# Side-chain swaps in a nanobody against a Lachnospiraceae Hpt domain

The surface this nanobody covers is a mostly helical patch, edged by loop residues, on an Hpt domain-containing protein from Lachnospiraceae. The sequence shown may be just one domain of that protein.

Target sequence: MGVFIDKLEAYGADTEVGLARFAGDEGLYERCFYMLIDDENFATLQEAVAAKKYDEAFSAAHALKGVVGNLELAPLYQAVSVAVESLRASKLDNIEAEVAKVAEEYEKIKAL

Starting nanobody (VHH, 112 residues): EVQLVESGGGLVQAGGSLRLSCVASGIKFNRYVAAWYRQPPGNERDWVATIFGRLTEQADSVKGRFTVSRDNAKNTLYLQMNSLEPEDTATYYCWDNDPIIWGQGTLVTVSS

Modelled complex:
Amino acid sequence: MGVFIDKLEAYGADTEVGLARFAGDEGLYERCFYMLIDDENFATLQEAVAAKKYDEAFSAAHALKGVVGNLELAPLYQAVSVAVESLRASKLDNIEAEVAKVAEEYEKIKAL
Amino acid sequence: EVQLVESGGGLVQAGGSLRLSCVASGIKFNRYVAAWYRQPPGNERDWVATIFGRLTEQADSVKGRFTVSRDNAKNTLYLQMNSLEPEDTATYYCWDNDPIIWGQGTLVTVSS
Repeated sequence: MGVFIDKLEAYGADTEVGLARFAGDEGLYERCFYMLIDDENFATLQEAVAAKKYDEAFSAAHALKGVVGNLELAPLYQAVSVAVESLRASKLDNIEAEVAKVAEEYEKIKAL
Repeated sequence: EVQLVESGGGLVQAGGSLRLSCVASGIKFNRYVAAWYRQPPGNERDWVATIFGRLTEQADSVKGRFTVSRDNAKNTLYLQMNSLEPEDTATYYCWDNDPIIWGQGTLVTVSS
């Protein structure tokens, strides 16, 4: 078990499931994690919500949810899922706060 | 039953090109994570390339020569291999992470 896996576990990731999703290849798991860090979907989500372009926000949030879910980053996945469901239902009263929670979780994984 | 079937392998001269295909049946490819690996004769299976969402990454040894892509409408993952070298000789496997499944492989032989 490497330093990368230990950091993800401390964050709250289910690394046993995550590692299994990557054929037990810790290097691939870590590589895909850094691909998520560079993924434009989060920036797109933030920009779209700020511009009240909610169709674009949903597309970005939905894509981000899939990427985060495949990495088993549970706290971030939960935050993104809340935003996705609000956007799907057009329940936008709290959308800015929900995206702020996504931003908070995203900063935590960037600091790992 | 779920299976991945690779095709497109064969004998090619150094400097040549091949395009590998991997067709999924019984399930759709994971829309986010899929990969190519290869196993050179007498060696361990090595990572070659990954597609993750819209992002791709290749191993340093094949960067600039190999391109991974997919066509979701055809449920197919591709590996375009250009400027092939004898060290690229291997059985090439495709892989999907949900479900976690490997293809049976396709042999690529690059002659000098």

Every structure here is computed, and every verdict on binding comes from a prediction rather than a measurement. Residues are numbered sequentially along each chain, not by an antibody scheme. All swaps are in the binder, and each mutant is built on the running best and compared with it. At the outset that is the starting design, which the modelling cannot place on the target with confidence.

## Mutant 1: p.Tyr32Leu

Binder Tyr32, in CDR1, trades its aromatic ring for a smaller aliphatic side chain. With the pose unsettled, it has no known partners. The short version for p.Tyr32Leu: likely no change in predicted binding. The mutant's placement is just as uncertain, and the starting design stays.

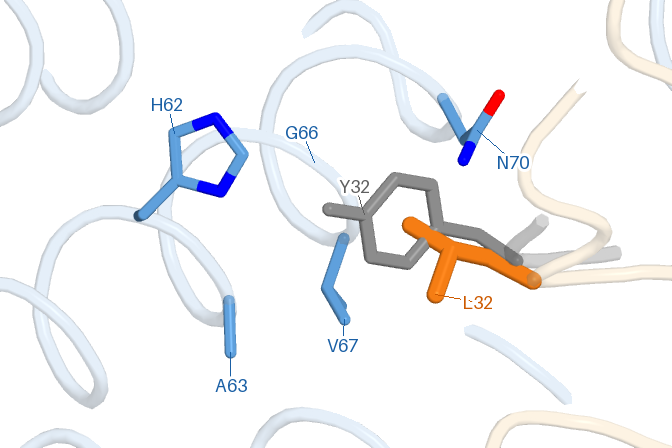
The p.Tyr32Leu swap with target His62, Ala63, Gly66, Val67 and Asn70; in the close-ups, the old side chain is gray, the new one orange and target residues blue. Each close-up shows one of several predicted models, with close polar atoms joined by dashes; some don't hold up in repeat predictions, and the text doesn't count them.

## Mutant 2: p.Trp95Arg and p.Asn97Asp

Two CDR3 residues without assignable contacts take on charges, positive at 95 and negative at 97. Carrying both swaps, the nanobody is predicted to be a weaker binder than the running best. No reliable pose emerges to explain this, and the effects of the two cannot be separated. Both are dropped.

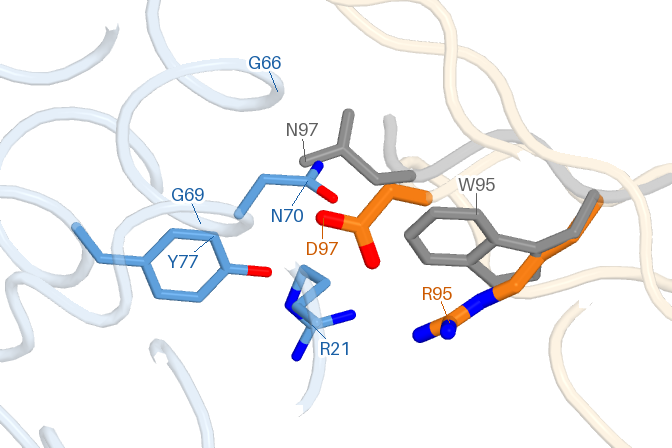
The p.Trp95Arg and p.Asn97Asp swaps with target Arg21, Gly66, Gly69, Asn70 and Tyr77, the old binder superimposed on the new pose.

## Mutant 3: p.Trp95Gly

Binder Trp95, whose partners are still unknown, loses its whole side chain. The p.Trp95Gly swap is a predicted loss for binding. The pose remains unresolved, but both mutants lacking this tryptophan fare worse, which suggests that its large ring supports either the interface or the shape of CDR3. Trp95 stays.

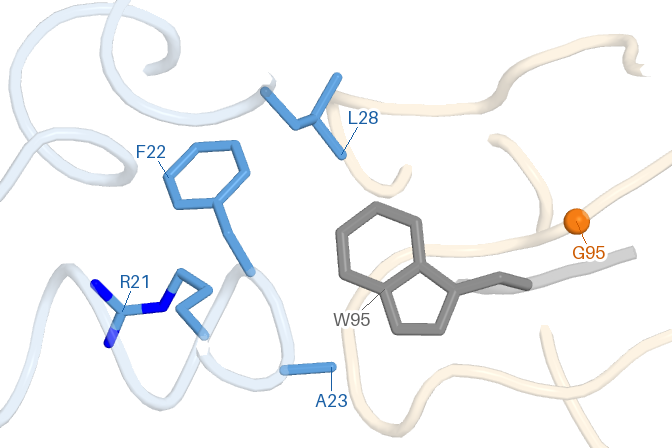
The p.Trp95Gly swap with target Arg21, Phe22, Ala23 and Leu28.

## Mutant 4: p.Glu57Arg and p.Ile100Tyr

The charge at binder position 57 in CDR2 is reversed, and Ile100 in CDR3 becomes aromatic. Neither original residue can yet be tied to a target partner. Introduced into the running best, the pair is expected to impair binding to the target. There is no trustworthy pose to show which swap matters, and neither is kept.

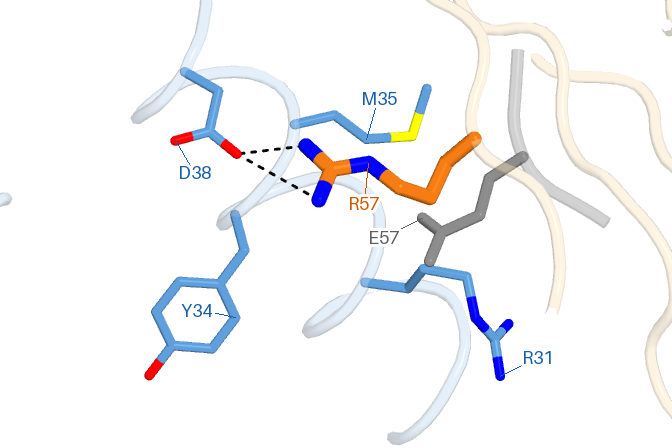
The p.Glu57Arg swap with target Arg31, Tyr34, Met35 and Asp38.

## Mutant 5: p.Asn30Leu

Binder Asn30 in CDR1, also without defined contacts, exchanges its polar amide for a hydrophobic group of similar size. Under p.Asn30Leu, the predicted affinity barely moves. The binder still has no settled position, so this says little about what the site prefers. Asn30 is retained.

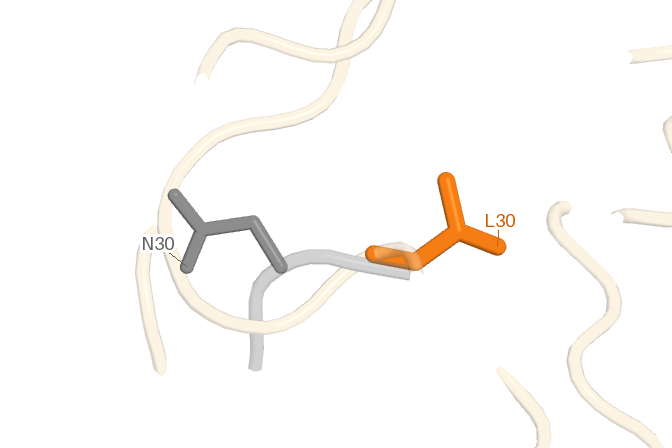
The p.Asn30Leu swap, with the old binder overlaid on the new pose and no target residue near enough to draw.

## Mutant 6: p.Leu55Tyr

Binder Leu55 in CDR2 has no established partner, and tyrosine gives it a ring and a hydroxyl. For the p.Leu55Tyr variant, the computed affinity holds steady. The extra surface does not anchor the binder, and the running best is unchanged.

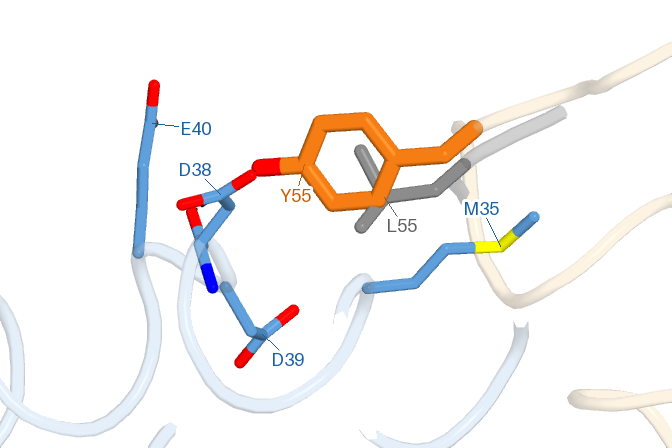
The p.Leu55Tyr swap with target Met35, Asp38, Asp39 and Glu40.

## Mutant 7: p.Leu55Trp

The same leucine, its contacts still undefined, becomes the bulkier tryptophan. In brief, p.Leu55Trp leaves predicted binding about where it is. The pose is again uncertain, so aromatic bulk here seems insufficient to organize an interface. Leu55 stays.

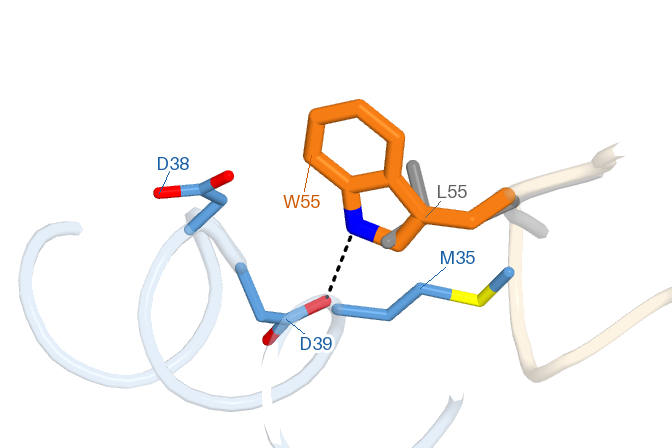
The p.Leu55Trp swap with target Met35, Asp38 and Asp39.

## Mutant 8: p.Arg54Lys

Binder Arg54 in CDR2 has no assignable contacts. Lysine preserves its positive charge but replaces the broad guanidinium group with a compact amine. With p.Arg54Lys, the nanobody is expected to be a stronger binder than the running best.

The complex can now be modelled well enough to read contacts, yet Lys54 makes no consistent one with the target, so its own contacts do not explain the gain. The slimmer tip may be easier to accommodate as CDR2 approaches the surface. This mutant becomes the running best.

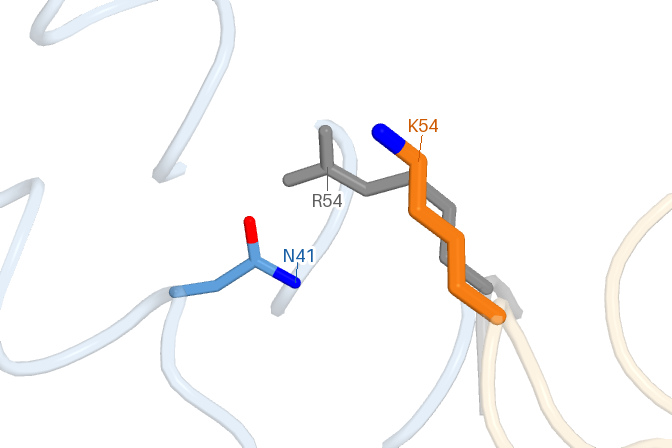
The p.Arg54Lys swap with target Asn41.

## Mutant 9: p.Pro99Asn

Binder Pro99 in CDR3 has no lasting contact with the target. Asparagine removes the ring that restricts the backbone there. The p.Pro99Asn swap is a computed gain for binding.

Asn99 also stays clear of the target, and the differences appear elsewhere. Binder Tyr32 gains a hydrogen bond to target His62. Binder Trp95 leaves target Leu28 and forms a hydrogen bond to the backbone of target Arg21. A plausible reading is that releasing the proline lets CDR3 settle more comfortably against the surface. The swap is carried forward.

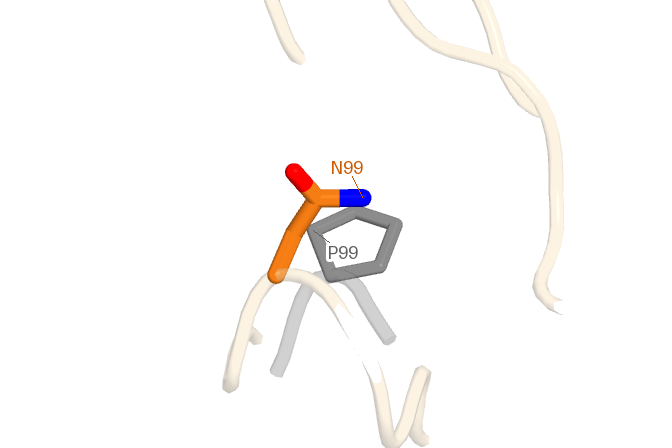
The p.Pro99Asn swap, with no target residue within drawing distance.

## Mutant 10: p.Tyr32Pro

Binder Tyr32 now hydrogen-bonds to target His62 and lies against Ala63, Gly66 and Val67 on the same helix. Placed in the running best, p.Tyr32Pro does not appreciably alter predicted binding.

Pro32 reaches only target Gly66. Binder Asn30 and Tyr37 lose their hydrogen bonds to target Asn70 and Asp25, respectively, and binder Val33 leaves target Phe22. Meanwhile, binder Asp98 gains hydrogen bonds to target Asn70 and, through its own backbone, to target Arg21. These exchanges may roughly cancel. The running best keeps Tyr32.

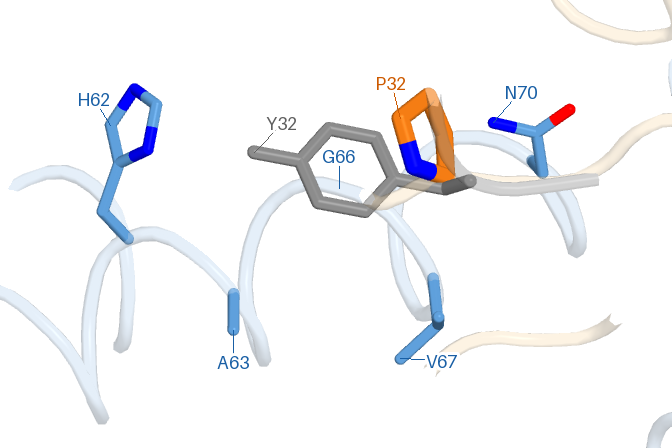
The p.Tyr32Pro swap with target His62, Ala63, Gly66, Val67 and Asn70.

## Mutant 11: p.Gly53Arg

Binder Gly53 in CDR2 only grazes target Val67, and arginine puts a long, charged side chain in its place. Under p.Gly53Arg, the modelled affinity falls sharply.

Arg53 does rest against target Val67, and binder Glu57 gains contact with target Arg31, while the hydrogen bond from binder Tyr32 to target His62 disappears. Mutant 10 tolerates losing that bond, so the likelier problem is fitting a long, charged group against a nonpolar spot. The swap is discarded.

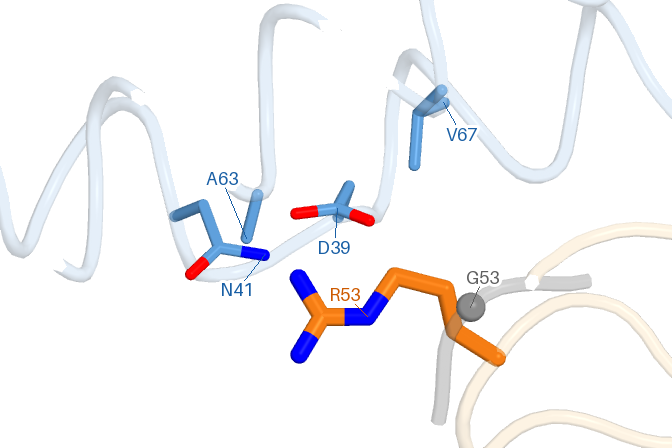
The p.Gly53Arg swap with target Asp39, Asn41, Ala63 and Val67.

## Mutant 12: p.Thr56Ile and p.Ile100Thr

Binder Thr56 in CDR2 brushes target Met35, while binder Ile100 in CDR3 sits against target Ala20 and Arg21. The two exchange residue types. For this variant, the predicted affinity declines steeply.

The binder can no longer be placed reliably, so there are no new contacts to read. Threonine may offer too little packing surface at 100, or isoleucine may disturb CDR2, but the pair cannot distinguish these possibilities. Neither swap is kept.

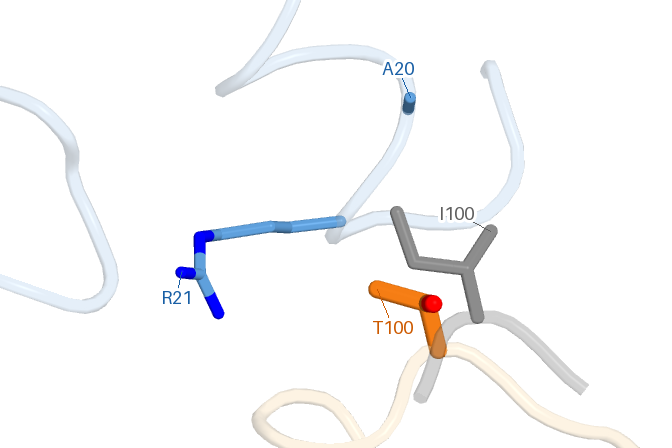
The p.Ile100Thr swap with target Ala20 and Arg21.

## Mutant 13: p.Leu55Ile

Binder Leu55 rests on target Met35. Isoleucine has the same size but branches closer to the backbone. The short version for p.Leu55Ile: worse predicted binding.

Ile55 still meets target Met35, so the contacts do not account for the decline. Branching at the beta carbon may suit this part of CDR2 poorly, which would fit the tolerance of tyrosine and tryptophan, although those were tried before the pose settled. Leu55 remains.

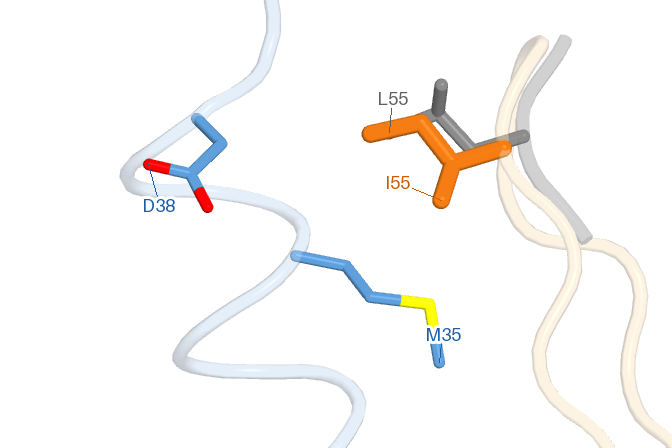
The p.Leu55Ile swap with target Met35 and Asp38.

## Mutant 14: p.Asp98Leu

Binder Asp98 in CDR3 forms a salt bridge with target Arg21. Leucine is similar in shape but uncharged. Carrying p.Asp98Leu, the nanobody is predicted to be a weaker binder than the running best.

The backbone of Leu98 hydrogen-bonds to target Arg21, but the salt bridge is gone. The inference is that this arginine is better served by an opposite charge than by a backbone bond beside a hydrophobic side chain. Asp98 stays.

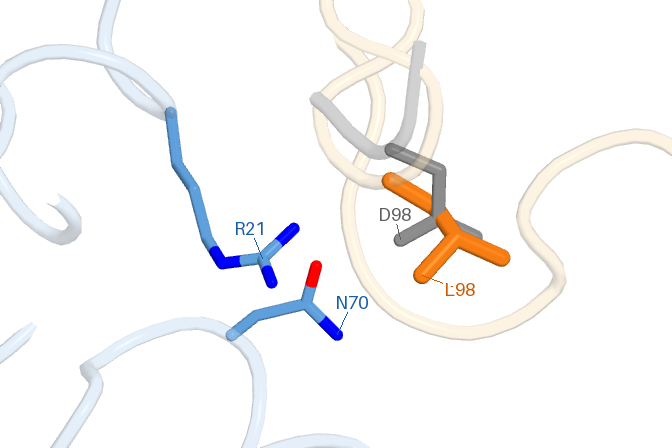
The p.Asp98Leu swap with target Arg21 and Asn70.

## Mutant 15: p.Tyr32Glu

Binder Tyr32, bonded to target His62 and lying over target Ala63, Gly66 and Val67, becomes acidic. The p.Tyr32Glu swap is predicted to be roughly binding-neutral.

Glu32 keeps the packing but not the hydrogen bond. As in mutant 10, binder Asp98 picks up bonds to target Arg21 and Asn70, while binder Asn30, Val33 and Tyr37 lose the same interactions as before. With leucine, proline and glutamate all making little difference, position 32 appears permissive. The swap is not adopted.

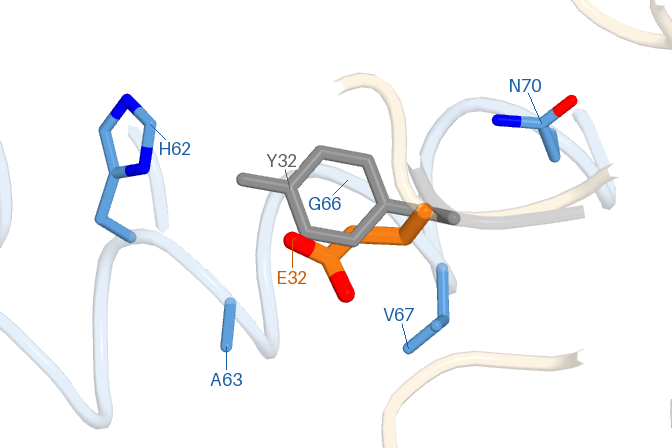
The p.Tyr32Glu swap with target His62, Ala63, Gly66, Val67 and Asn70.

## Mutant 16: p.Gly53Leu and p.Ile100Leu

Binder Gly53 has only its glancing contact with target Val67, and binder Ile100 lies against target Ala20 and Arg21. Both become leucine. Swapped into the running best, the pair greatly boosts predicted binding to the target.

Leu53 covers target Ala63 and Val67, Leu100 keeps the partners of the isoleucine, and binder Tyr32 loses its bond to target His62. A hydrophobic side chain on that nonpolar spot is an appealing explanation, especially given the result with arginine. Neither leucine is tested alone, however, so the credit belongs to the pair. Both enter the running best.

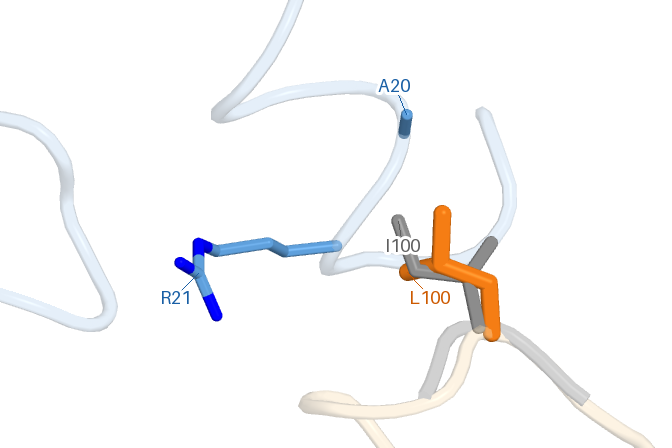
The p.Ile100Leu swap with target Ala20 and Arg21.

## Mutant 17: p.Asn30Arg

Binder Asn30 hydrogen-bonds to target Asn70, and arginine is much longer and positively charged. Under p.Asn30Arg, the computed affinity moves far downward.

Arg30 finds no stable partner. Binder Val33 leaves target Phe22, and binder Tyr37 shifts from target Asp25 and Leu28 to Ala23. Binder Asp98 gains hydrogen bonds to target Arg21 and Asn70. Mutants 10 and 15 absorb a similar rearrangement, including the loss of the Asn30 bond, so the contacts explain this drop only in part. Arginine's length or charge may fit poorly here, whereas the smaller leucine was neutral in the unplaced starting design. Asn30 is kept.

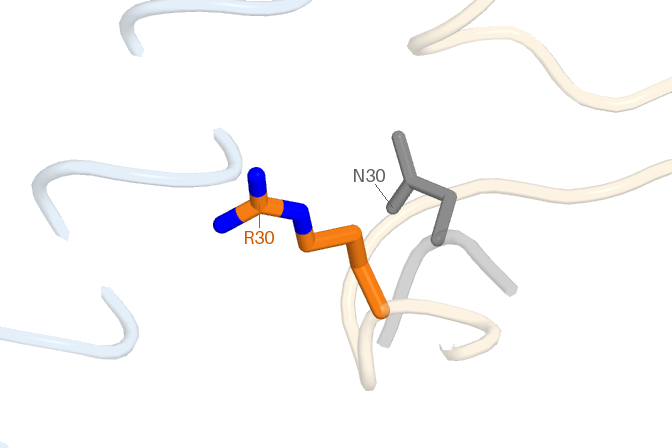
The p.Asn30Arg swap, with the old binder superimposed on the new pose and no target residue close enough to show.

## Mutant 18: p.Phe52Leu

Binder Phe52 in CDR2 sits among target Cys32, Met35, Leu36, Val67 and Leu71. Leucine is also hydrophobic, but smaller and more flexible. For the p.Phe52Leu variant, the predicted affinity improves.

Leu52 retains target Cys32, Met35 and Val67 but no longer reaches Leu36 or Leu71. Binder Thr50 now meets target Met35, and binder Glu57 meets target Arg31. The smaller side chain may let the rest of CDR2 sit closer, making the fit of the loop more valuable than the reach of a single residue. This becomes the running best.

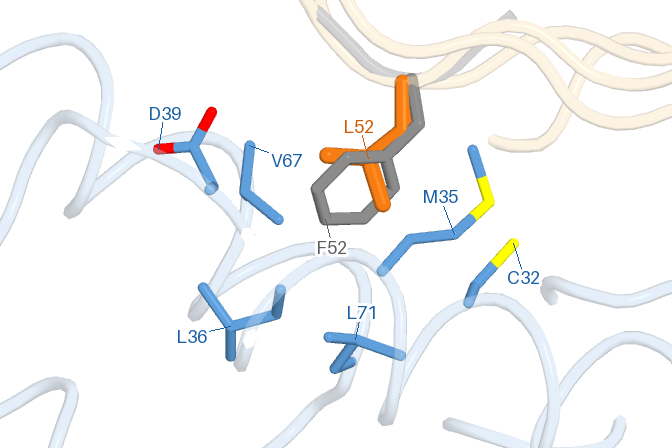
The p.Phe52Leu swap with target Cys32, Met35, Leu36, Asp39, Val67 and Leu71.

## Mutant 19: p.Leu55Gln and p.Leu100Glu

Binder Leu55 now contacts target Met35, Asp38 and Asp39, and binder Leu100 rests on target Ala20 and Arg21. They become an amide and an acid, respectively. In short, the pair brings no real change in modelled binding.

Gln55 stays against target Met35 and hydrogen-bonds to its backbone, but gives up the aspartates. Glu100 keeps its packing on target Ala20 and Arg21 without forming a salt bridge. Both sites may accept polar tips on side chains long enough to pack, though opposing effects could also be cancelling. The leucines stay.

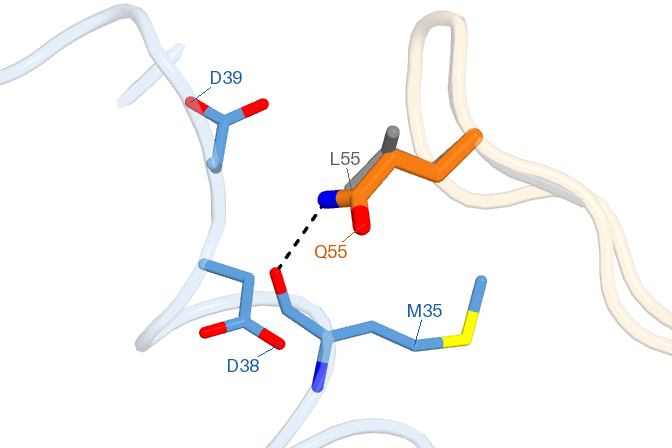
The p.Leu55Gln swap with target Met35, Asp38 and Asp39.

## The best design

The overall best is mutant 18, which carries p.Phe52Leu, p.Gly53Leu, p.Arg54Lys, p.Pro99Asn and p.Ile100Leu. It is predicted to bind far better than the starting design, and its interface is modelled with confidence.

Final sequence: EVQLVESGGGLVQAGGSLRLSCVASGIKFNRYVAAWYRQPPGNERDWVATILLKLTEQADSVKGRFTVSRDNAKNTLYLQMNSLEPEDTATYYCWDNDNLIWGQGTLVTVSS

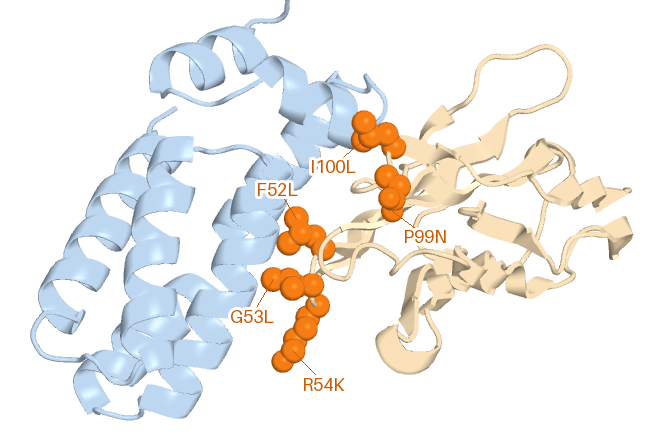
The whole final complex, with the target pale blue, the binder pale orange and the side chains that differ from the start as orange spheres.

## What this target wants from a binder

The predictions favor medium-sized hydrophobic side chains on the nonpolar patch formed by target Cys32, Met35, Ala63 and Val67. Binder Leu52 and Leu53 cover it, with Thr50 and Leu55 also against target Met35. Leucine is preferred to phenylalanine at 52, while the support for Leu53 comes jointly with Leu100. Around this patch, the final model pairs opposite charges: binder Lys54 with target Glu40, and binder Glu57 with target Arg31.

Target Arg21 is the other focus. The predictions favor an acid at binder position 98 to pair with it, and retaining Trp95, which, like Asn97, hydrogen-bonds to its backbone. Binder Leu100 lies against target Ala20 and Arg21, and asparagine is preferred to proline at 99, probably for the shape of the loop.

In CDR1, binder Asn30 bonds to target Asn70 and Val33 touches target Phe22 and Asn70, while position 32 accepts varied chemistry. The binder's framework also takes part, though no swap tests it: Tyr37 meets target Asp25 and Leu28, Trp47 meets target Leu28 and Arg31, and Trp102 meets target Ala23.

The predictions disfavor arginine at binder positions 30 and 53 most strongly, along with the combination of Ile56 and Thr100. They also weigh against isoleucine at 55, glycine at 95, leucine at 98, and the pairings of Arg95 with Asp97 and Arg57 with Tyr100.